# Designing a minibinder for a Burkholderia DUF4304 protein

A protein surface that mixes acidic, basic and hydrophobic groups poses a problem of placement. Each polar group that a binder buries gives up water and needs a new partner, and a charge that suits one patch may be repelled by the next. The site considered here, on a DUF4304 domain-containing protein from Burkholderia, spreads such a mixture across strands, helices and loops.

Target sequence: MKSNEFKQGIFASLMERGFLRRGNLMCFSGNGAQIAVGVENGFGQQWFVNVGFCLDRIGIGEITRIEQSHMYFRLDRLFAQHRELIVWAGALDDMEQSRKYEVFLSLLASEVGEELKQFSSEQAIADAYRAGRFREGLITKSARDLISSST

Starting binder, 94 residues: SDDDNGNLPGIDLDNMDDKSAAVLKRALQILLKKLKGNEKLKKLIKDMIKAIEKGDEEKVSPQKVRKLLIKIAKYDKAWELFKKANKKAAKELS

The predicted pose of the binder on its target:
Amino acid sequence: MKSNEFKQGIFASLMERGFLRRGNLMCFSGNGAQIAVGVENGFGQQWFVNVGFCLDRIGIGEITRIEQSHMYFRLDRLFAQHRELIVWAGALDDMEQSRKYEVFLSLLASEVGEELKQFSSEQAIADAYRAGRFREGLITKSARDLISSST
Amino acid sequence: SDDDNGNLPGIDLDNMDDKSAAVLKRALQILLKKLKGNEKLKKLIKDMIKAIEKGDEEKVSPQKVRKLLIKIAKYDKAWELFKKANKKAAKELS
């Protein structure tokens, strides 16, 4: 699979779920937060899915680059039960990649996509934080302080 | 605890004050010694270390640091090594 086909399939799935394109990100705004999803080359032919949260109360407005987010995750670290599948779907030179990508898109169209949209809620982010969901994330101090105090 | 939920001990990603920059520099030095391959990532790490040493506030801004850390986080081995290096650096400089 070519890298543009990897990106286009993911973006089309997210667009069907109500995400809007902003630069090289697919974004969804909800109750107190915005979730952003992008793709990026890692090493060689390995591609990853990036996820970022923006908290409205910290306030930056709309973002176009993932490093502008307040909380950053690689998708496969956010959904650890699907880590192998998500990573394999991005290994564009692997013989099984196209089949794994189709299975990944089915999850993105269902449970993964639905949960991603829930992270457009500040309360849902705070609840997931208390559940230890974000151990593998990169979180700013202001975001941590805000979501840890929202009990 | 200090090592839970995406915490970076000793580094304030909102501010990048002198203490945060010192902890980051030491963590990146430790990472650079242990990292095998990935010459593009090593160059970015070396460039950040040099920027901290020169006091180049534009290159050591919160956004520039976050961009580097996100690039490190894309590699499982590099990310694991960085988290360990960050804990060690924070303890050494506390």

All structures and binding effects here are model predictions, so experiments might show something different. Each variant is made from the running best, initially the starting binder, and is compared with it.

## N7Q and L8P

Against the target, this variant is predicted to perform better than the starting binder. In the binder's N-terminal loop, Gln7 keeps the contact that Asn7 makes with target Arg144 and also reaches target Lys141. Pro8 rests against target Leu138, as Leu8 does. Binder Trp79 gains contact with Leu138, while binder Gly6 loses its backbone hydrogen bond to target Phe134.

Glutamine's reach or proline's stiffness may help, but their effects cannot be separated. Both changes are carried forward.

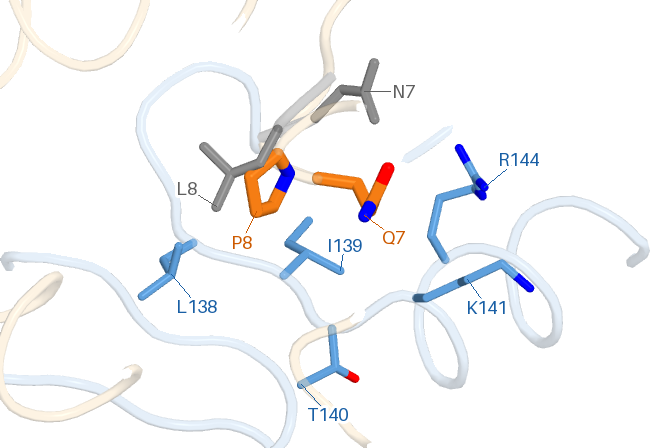
N7Q and L8P near target Leu138, Lys141 and Arg144, with old side chains in gray, new ones in orange and target residues in blue. Each close-up shows one of several predicted models, with close polar atoms joined by dashes; the text goes by what most predictions agree on, which may be fewer bonds.

## D14N

The predicted affinity of the D14N variant is compromised. Asp14, in the same binder loop, hydrogen-bonds to the backbone of target Lys141 and Ser142 and to the Ser142 side chain. Asn14 keeps these bonds, so the contacts alone do not explain the loss. A charged carboxylate may be a better partner than a neutral amide for this start of a target helix, where backbone NH groups are typically exposed. Asp14 stays.

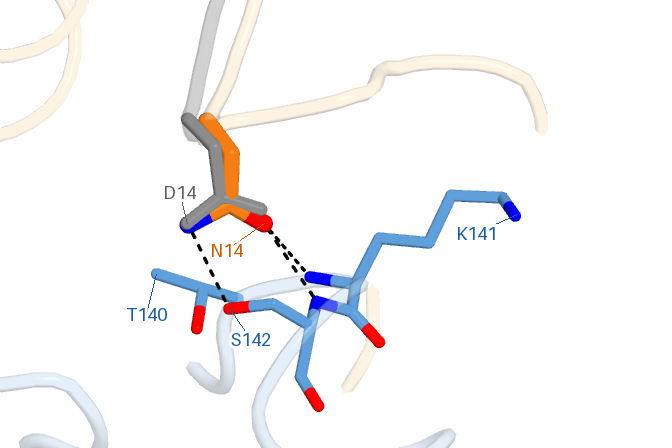
D14N beside target Thr140, Lys141 and Ser142.

## D12P and I70K

The predicted consequence of D12P with I70K is greatly weakened binding. In the running best, loop residue Asp12 lies against target Lys141, and Ile70, in the third helix, against target Glu67 and Tyr72. The variant cannot be placed reliably on the target, so its contacts are unknown. Proline may distort the loop, or lysine may bury a charge where a nonpolar group fits. Neither change is kept.

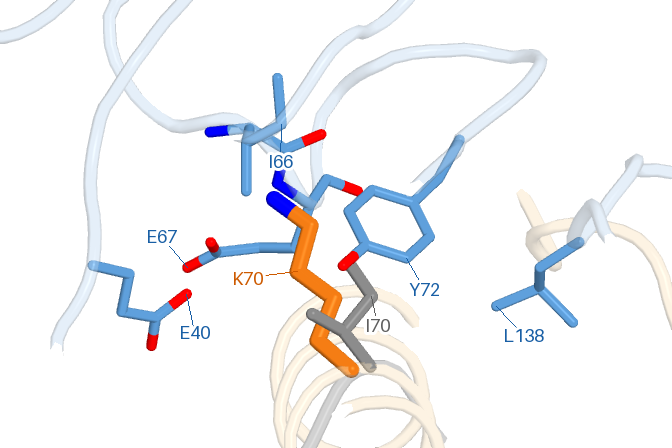
I70K near target Glu67, Tyr72 and Leu138, with the variant laid onto the earlier design's pose.

## R66K

The R66K variant is predicted to outperform the running best. From the binder's third helix, Arg66 hydrogen-bonds to the backbone of target Ser69 and touches target Thr140. Lys66 keeps the Ser69 bond and trades Thr140 for target Glu67, lying against it and bonding to its backbone. The compact ammonium group may fit these carbonyls better than a broad guanidinium does.

Further along, the backbone of binder Ala73 gains a bond to target Arg74, and binder Lys74 meets target Gly42 and Phe48 while losing a bond to the target's Asn41 backbone. R66K is carried forward.

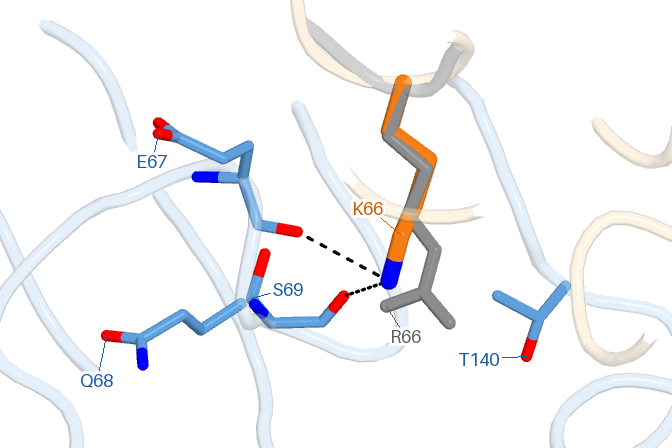
R66K with target Glu67, Gln68, Ser69 and Thr140.

## K64G

Predicted affinity is unaltered by K64G. Neither lysine nor glycine at this position in the binder's third helix makes a lasting contact with the target. Glycine often destabilizes helices, but no cost to binding is apparent here. The change is not kept.

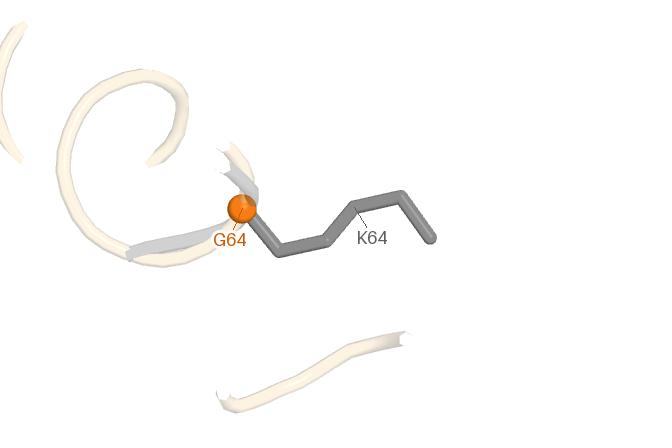
K64G, with no target residue close enough to be drawn.

## Y75D

The computed consequence of Y75D is strengthened binding. Tyr75, in the loop between the binder's third and fourth helices, touches target Phe43 and hydrogen-bonds to the backbone of target Gly42. Asp75 keeps only the Phe43 contact, but binder Asn38 and Leu41 now also meet that ring, and binder Lys71 bonds to the backbone of target Asn41.

Removing the bulky tyrosine plausibly lets the binder close around Phe43. This appears to outweigh the losses: binder Pro8 and Leu13 leave target Leu138, and the backbone of binder Lys74 releases target Arg74. Y75D is carried forward.

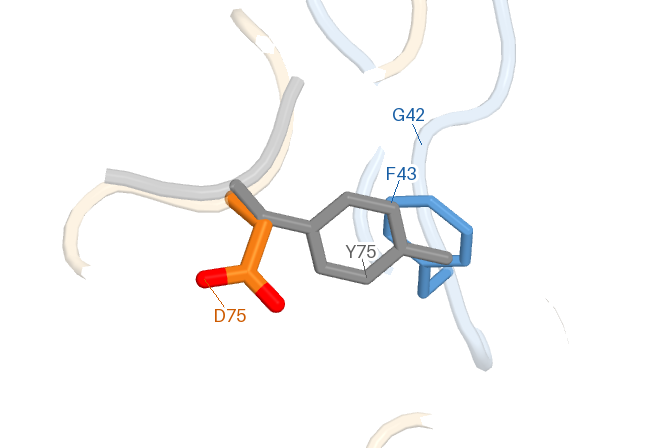
Y75D beside target Gly42 and Phe43.

## K74F

Against the target, the K74F variant is predicted to perform on par with the running best. Lys74, ending the binder's third helix, lies among target Gly42, Phe43, Phe48 and Arg74, forms a salt bridge with target Glu40, and hydrogen-bonds to target Asn50 and Tyr72. Phe74 fills much the same space without the polar bonds, and binder Lys71 loses contact with Phe43. Burial of the ring may compensate for these losses. Lys74 stays.

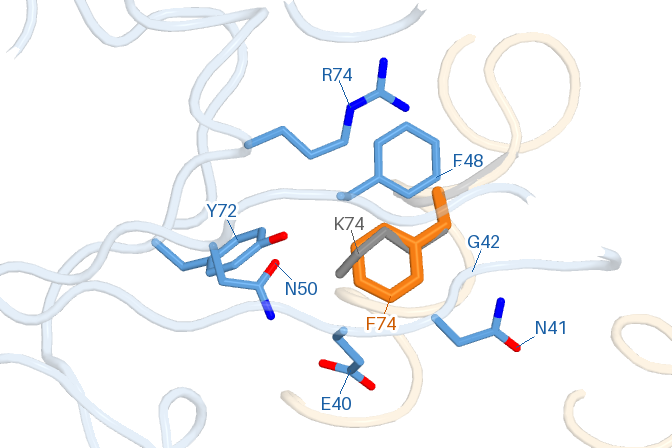
K74F among target Glu40, Phe48, Asn50, Tyr72 and Arg74.

## G6I

Modelled affinity is essentially unaltered by G6I. Binder loop residue Gly6 makes a backbone-to-backbone hydrogen bond with target Ile139. Ile6 keeps it and adds packing against target Phe134, Arg135, Gly137 and Ile139, while binder Asn5 stops leaning on target Tyr129. The extra contact brings no clear advantage, and Gly6 stays.

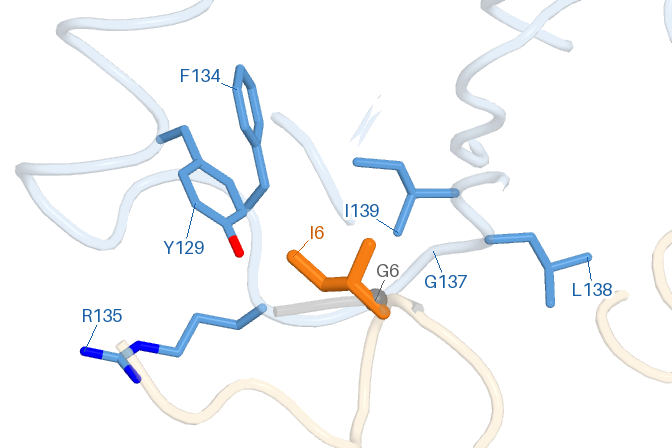
G6I near target Phe134, Arg135, Gly137 and Ile139.

## D14S and K71E

Together, D14S and K71E are predicted to weaken binding. In the binder's loop, Ser14 keeps aspartate's bonds to target Ser142 but loses the bond to the backbone of target Lys141. In the third helix, Lys71 bonds to the backbone of target Asn41 and Gly42 and touches Phe43, whereas Glu71 gives these up and sits near the like charge of target Glu40.

Binder Lys74 also loses its contacts with target Asn50, Tyr72 and Arg74, gaining a bond to the Asn41 backbone. Either change could account for the decline, and neither is kept.

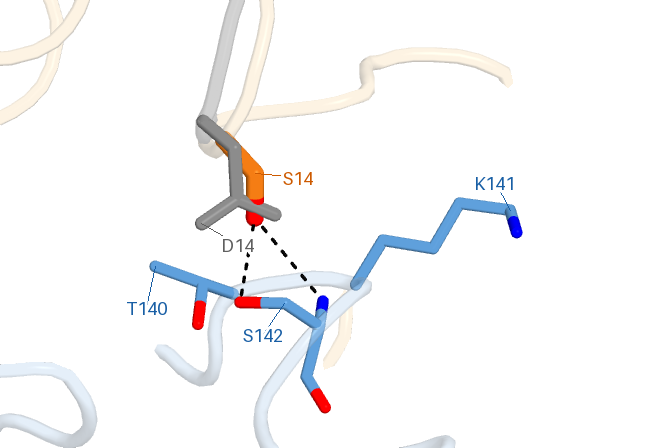
D14S beside target Thr140, Lys141 and Ser142.

## N5E

The N5E variant is expected to perform about as well as the running best. Binder loop residue Asn5 touches target Tyr129 and bonds to its backbone, while Glu5 lies against target Arg135 instead. At target Leu138, binder Pro8 and Leu13 replace binder Trp79. The exchanges seem to balance, and Asn5 stays.

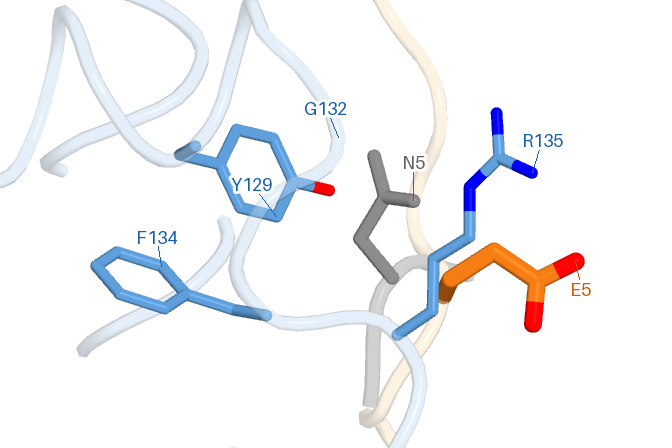
N5E near target Tyr129, Phe134 and Arg135.

## D12Y

Predicted affinity is compromised by D12Y. Binder Asp12 rests against target Lys141, whereas Tyr12 meets target Ile139. Along the loop, binder Gly6 loses its backbone bond to Ile139, and binder Gln7 and Leu13 leave target Arg144 and Thr140, respectively. The large ring probably displaces the loop, and new packing between binder Trp79 and target Glu136 does not appear to make up for it. Asp12 stays.

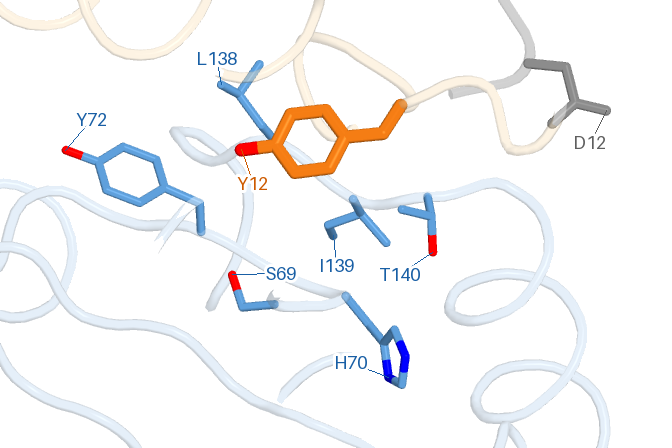
D12Y near target Leu138, Ile139 and Thr140, with the old binder laid onto the new pose.

## Q7Y and D14Y

The modelled consequence of Q7Y with D14Y is weakened binding. In the binder's loop, Tyr7 trades glutamine's contact with target Arg144 for backbone bonds to target Gly137 and Ile139. Tyr14 touches target Thr140 but loses aspartate's bonds to target Lys141 and Ser142. Binder Gly6 switches from Ile139 to target Phe134, binder Lys67 leaves target Glu67, and binder Trp79 settles against target Glu136.

Losing Asp14 is a likely contributor, given D14N, although Q7Y is not tested alone. Neither change is kept.

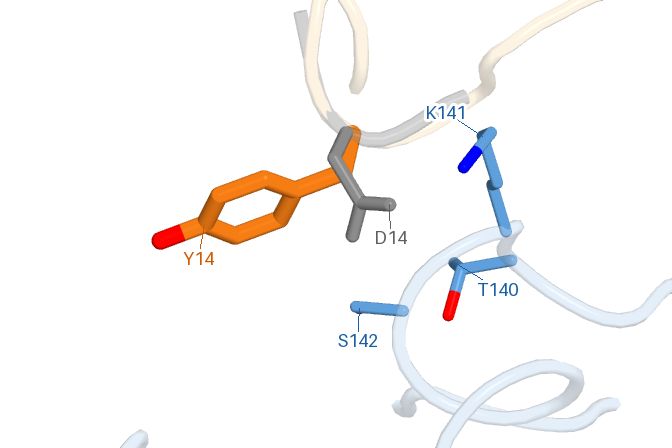
D14Y beside target Thr140, Lys141 and Ser142.

## D3E

Against the target, the D3E variant is predicted to match the running best. Asp3, near the binder's N-terminus, only grazes target Arg135, and Glu3 has no persistent partner. Binder Pro8 regains contact with target Leu138 without evident benefit. Asp3 stays.

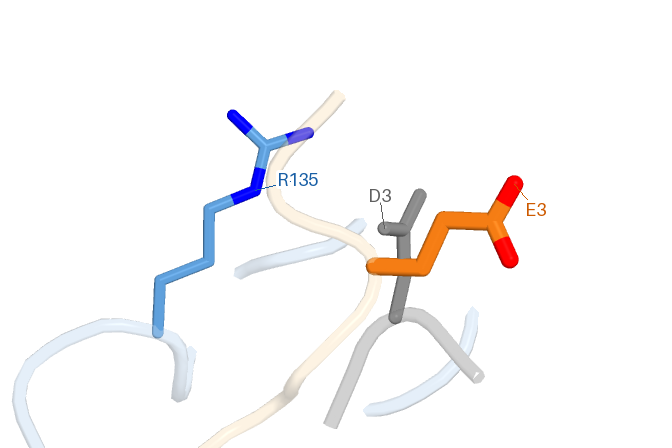
D3E near target Arg135.

## K40F

Computed affinity is unaltered by K40F. Lys40, in the binder's second helix, just brushes target Phe43, while Phe40 makes fuller contact with it. Another ring may add little because several binder residues already surround Phe43. The change is not kept.

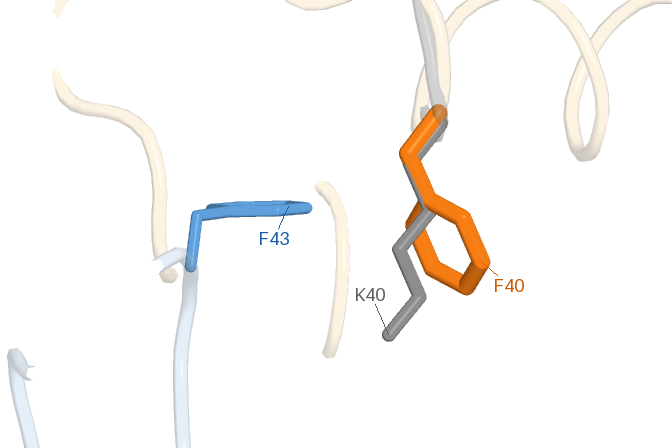
K40F beside target Phe43.

## K83E

The predicted consequence of K83E is preserved binding. Lys83, in the binder's fourth helix, forms a salt bridge with target Glu136, whereas Glu83 makes no stable contact. Binder Trp79 loses its bond to Glu136, and binder Asp76 its bridge to target Arg83. In possible compensation, binder Glu80 no longer sits near the like charge of Glu136, and binder Pro8 and Leu13 return to target Leu138. Lys83 stays.

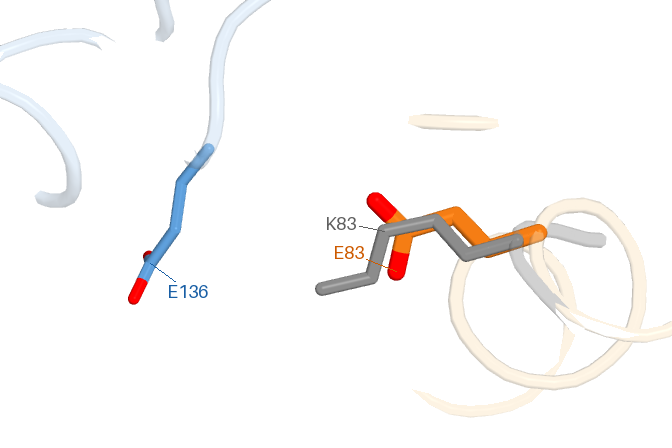
K83E near target Glu136.

## K67H

The K67H variant is modelled as performing on par with the running best. In the binder's third helix, both Lys67 and His67 lie against target Glu67, and histidine adds a hydrogen bond to it. That bond may only offset the loss of lysine's positive charge near an acid. Lys67 stays.

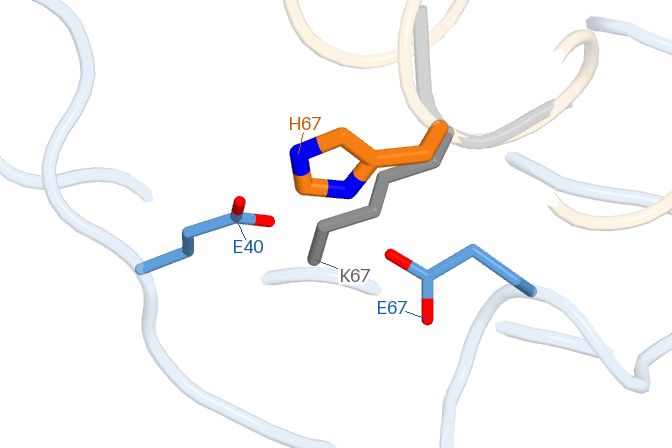
K67H with target Glu40 and Glu67.

## W79Y

Expected affinity is unaltered by W79Y. Trp79, in the binder's fourth helix, lies against target Arg77, Gly137 and Leu138 and hydrogen-bonds to target Glu136. Tyr79 keeps the Arg77 contact and bonds to the Glu136 backbone. Binder Pro8 and Leu13 take over at Leu138, while binder Lys83 loses its salt bridge. Either ring seems adequate against the arginine, and Trp79 stays.

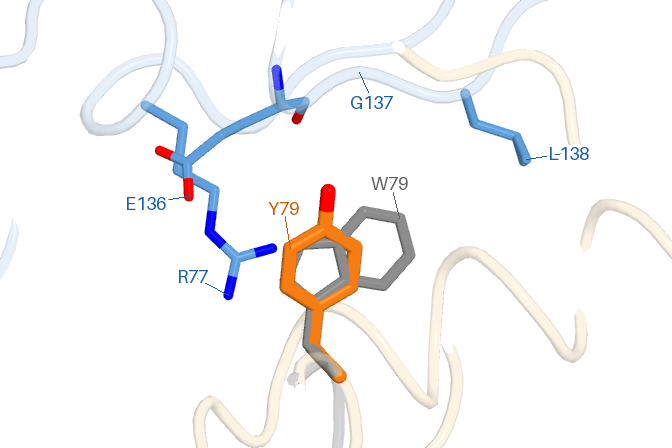
W79Y among target Arg77, Glu136, Gly137 and Leu138.

## G6S

G6S is predicted to preserve binding. Binder Ser6 keeps glycine's backbone bond to target Ile139 and adds hydrogen bonds to the target backbone from Phe134 through Gly137. These may simply replace bonds to water, leaving little net gain. The change is not kept.

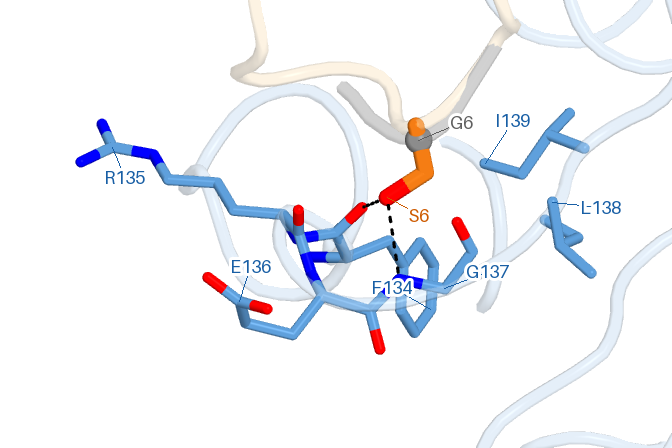
G6S alongside target residues Phe134 through Ile139.

## The design with N7Q, L8P, R66K and Y75D

The best design overall carries N7Q, L8P, R66K and Y75D. It is predicted to bind far better than the starting binder, and its interface is modelled with confidence.

Final sequence: SDDDNGQPPGIDLDNMDDKSAAVLKRALQILLKKLKGNEKLKKLIKDMIKAIEKGDEEKVSPQKVKKLLIKIAKDDKAWELFKKANKKAAKELS

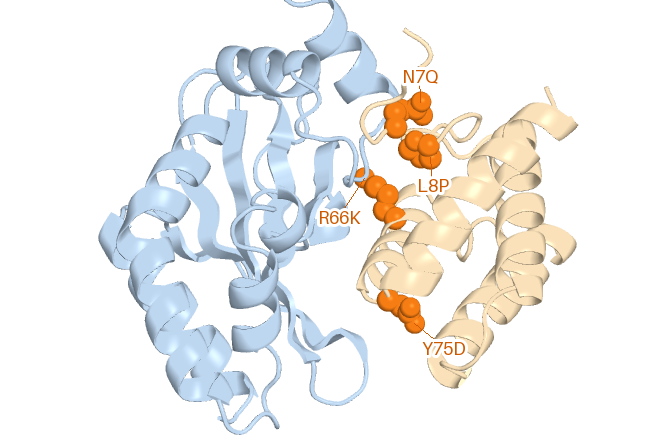
The whole final complex, with the target in pale blue, the binder in pale orange and side chains that differ from the start as orange spheres.

## What this target wants from a binder

The predictions favor an interface carried by the binder's third helix and the start of its fourth. Lysine suits position 66, facing the backbone of target Glu67 and Ser69. Nonpolar Leu69 and Ile70 cover target Leu138 and Tyr72, binder Lys71 bonds to the target's Asn41 and Gly42 backbone, and binder Asp76 pairs with target Arg74, Arg77 and Arg83. At binder position 75, aspartate is favored over tyrosine, apparently leaving room around target Phe43. Binder position 74 accepts lysine or phenylalanine, and position 79 tryptophan or tyrosine.

In the binder's N-terminal loop, the predictions favor Gln7 and Pro8 as a pair, with aspartates at positions 12 and 14 beside target Lys141 and Ser142. They argue against tyrosine at 12 and against removing the charge at 14, where even asparagine falls short. D12P with I70K is the combination most to avoid, and an acid at binder position 71, near target Glu40, is suspect, though none of these three changes is tested alone. The changes tried at binder positions 3, 5, 6, 40, 64, 67 and 83 leave predicted binding about the same, even when they add contacts.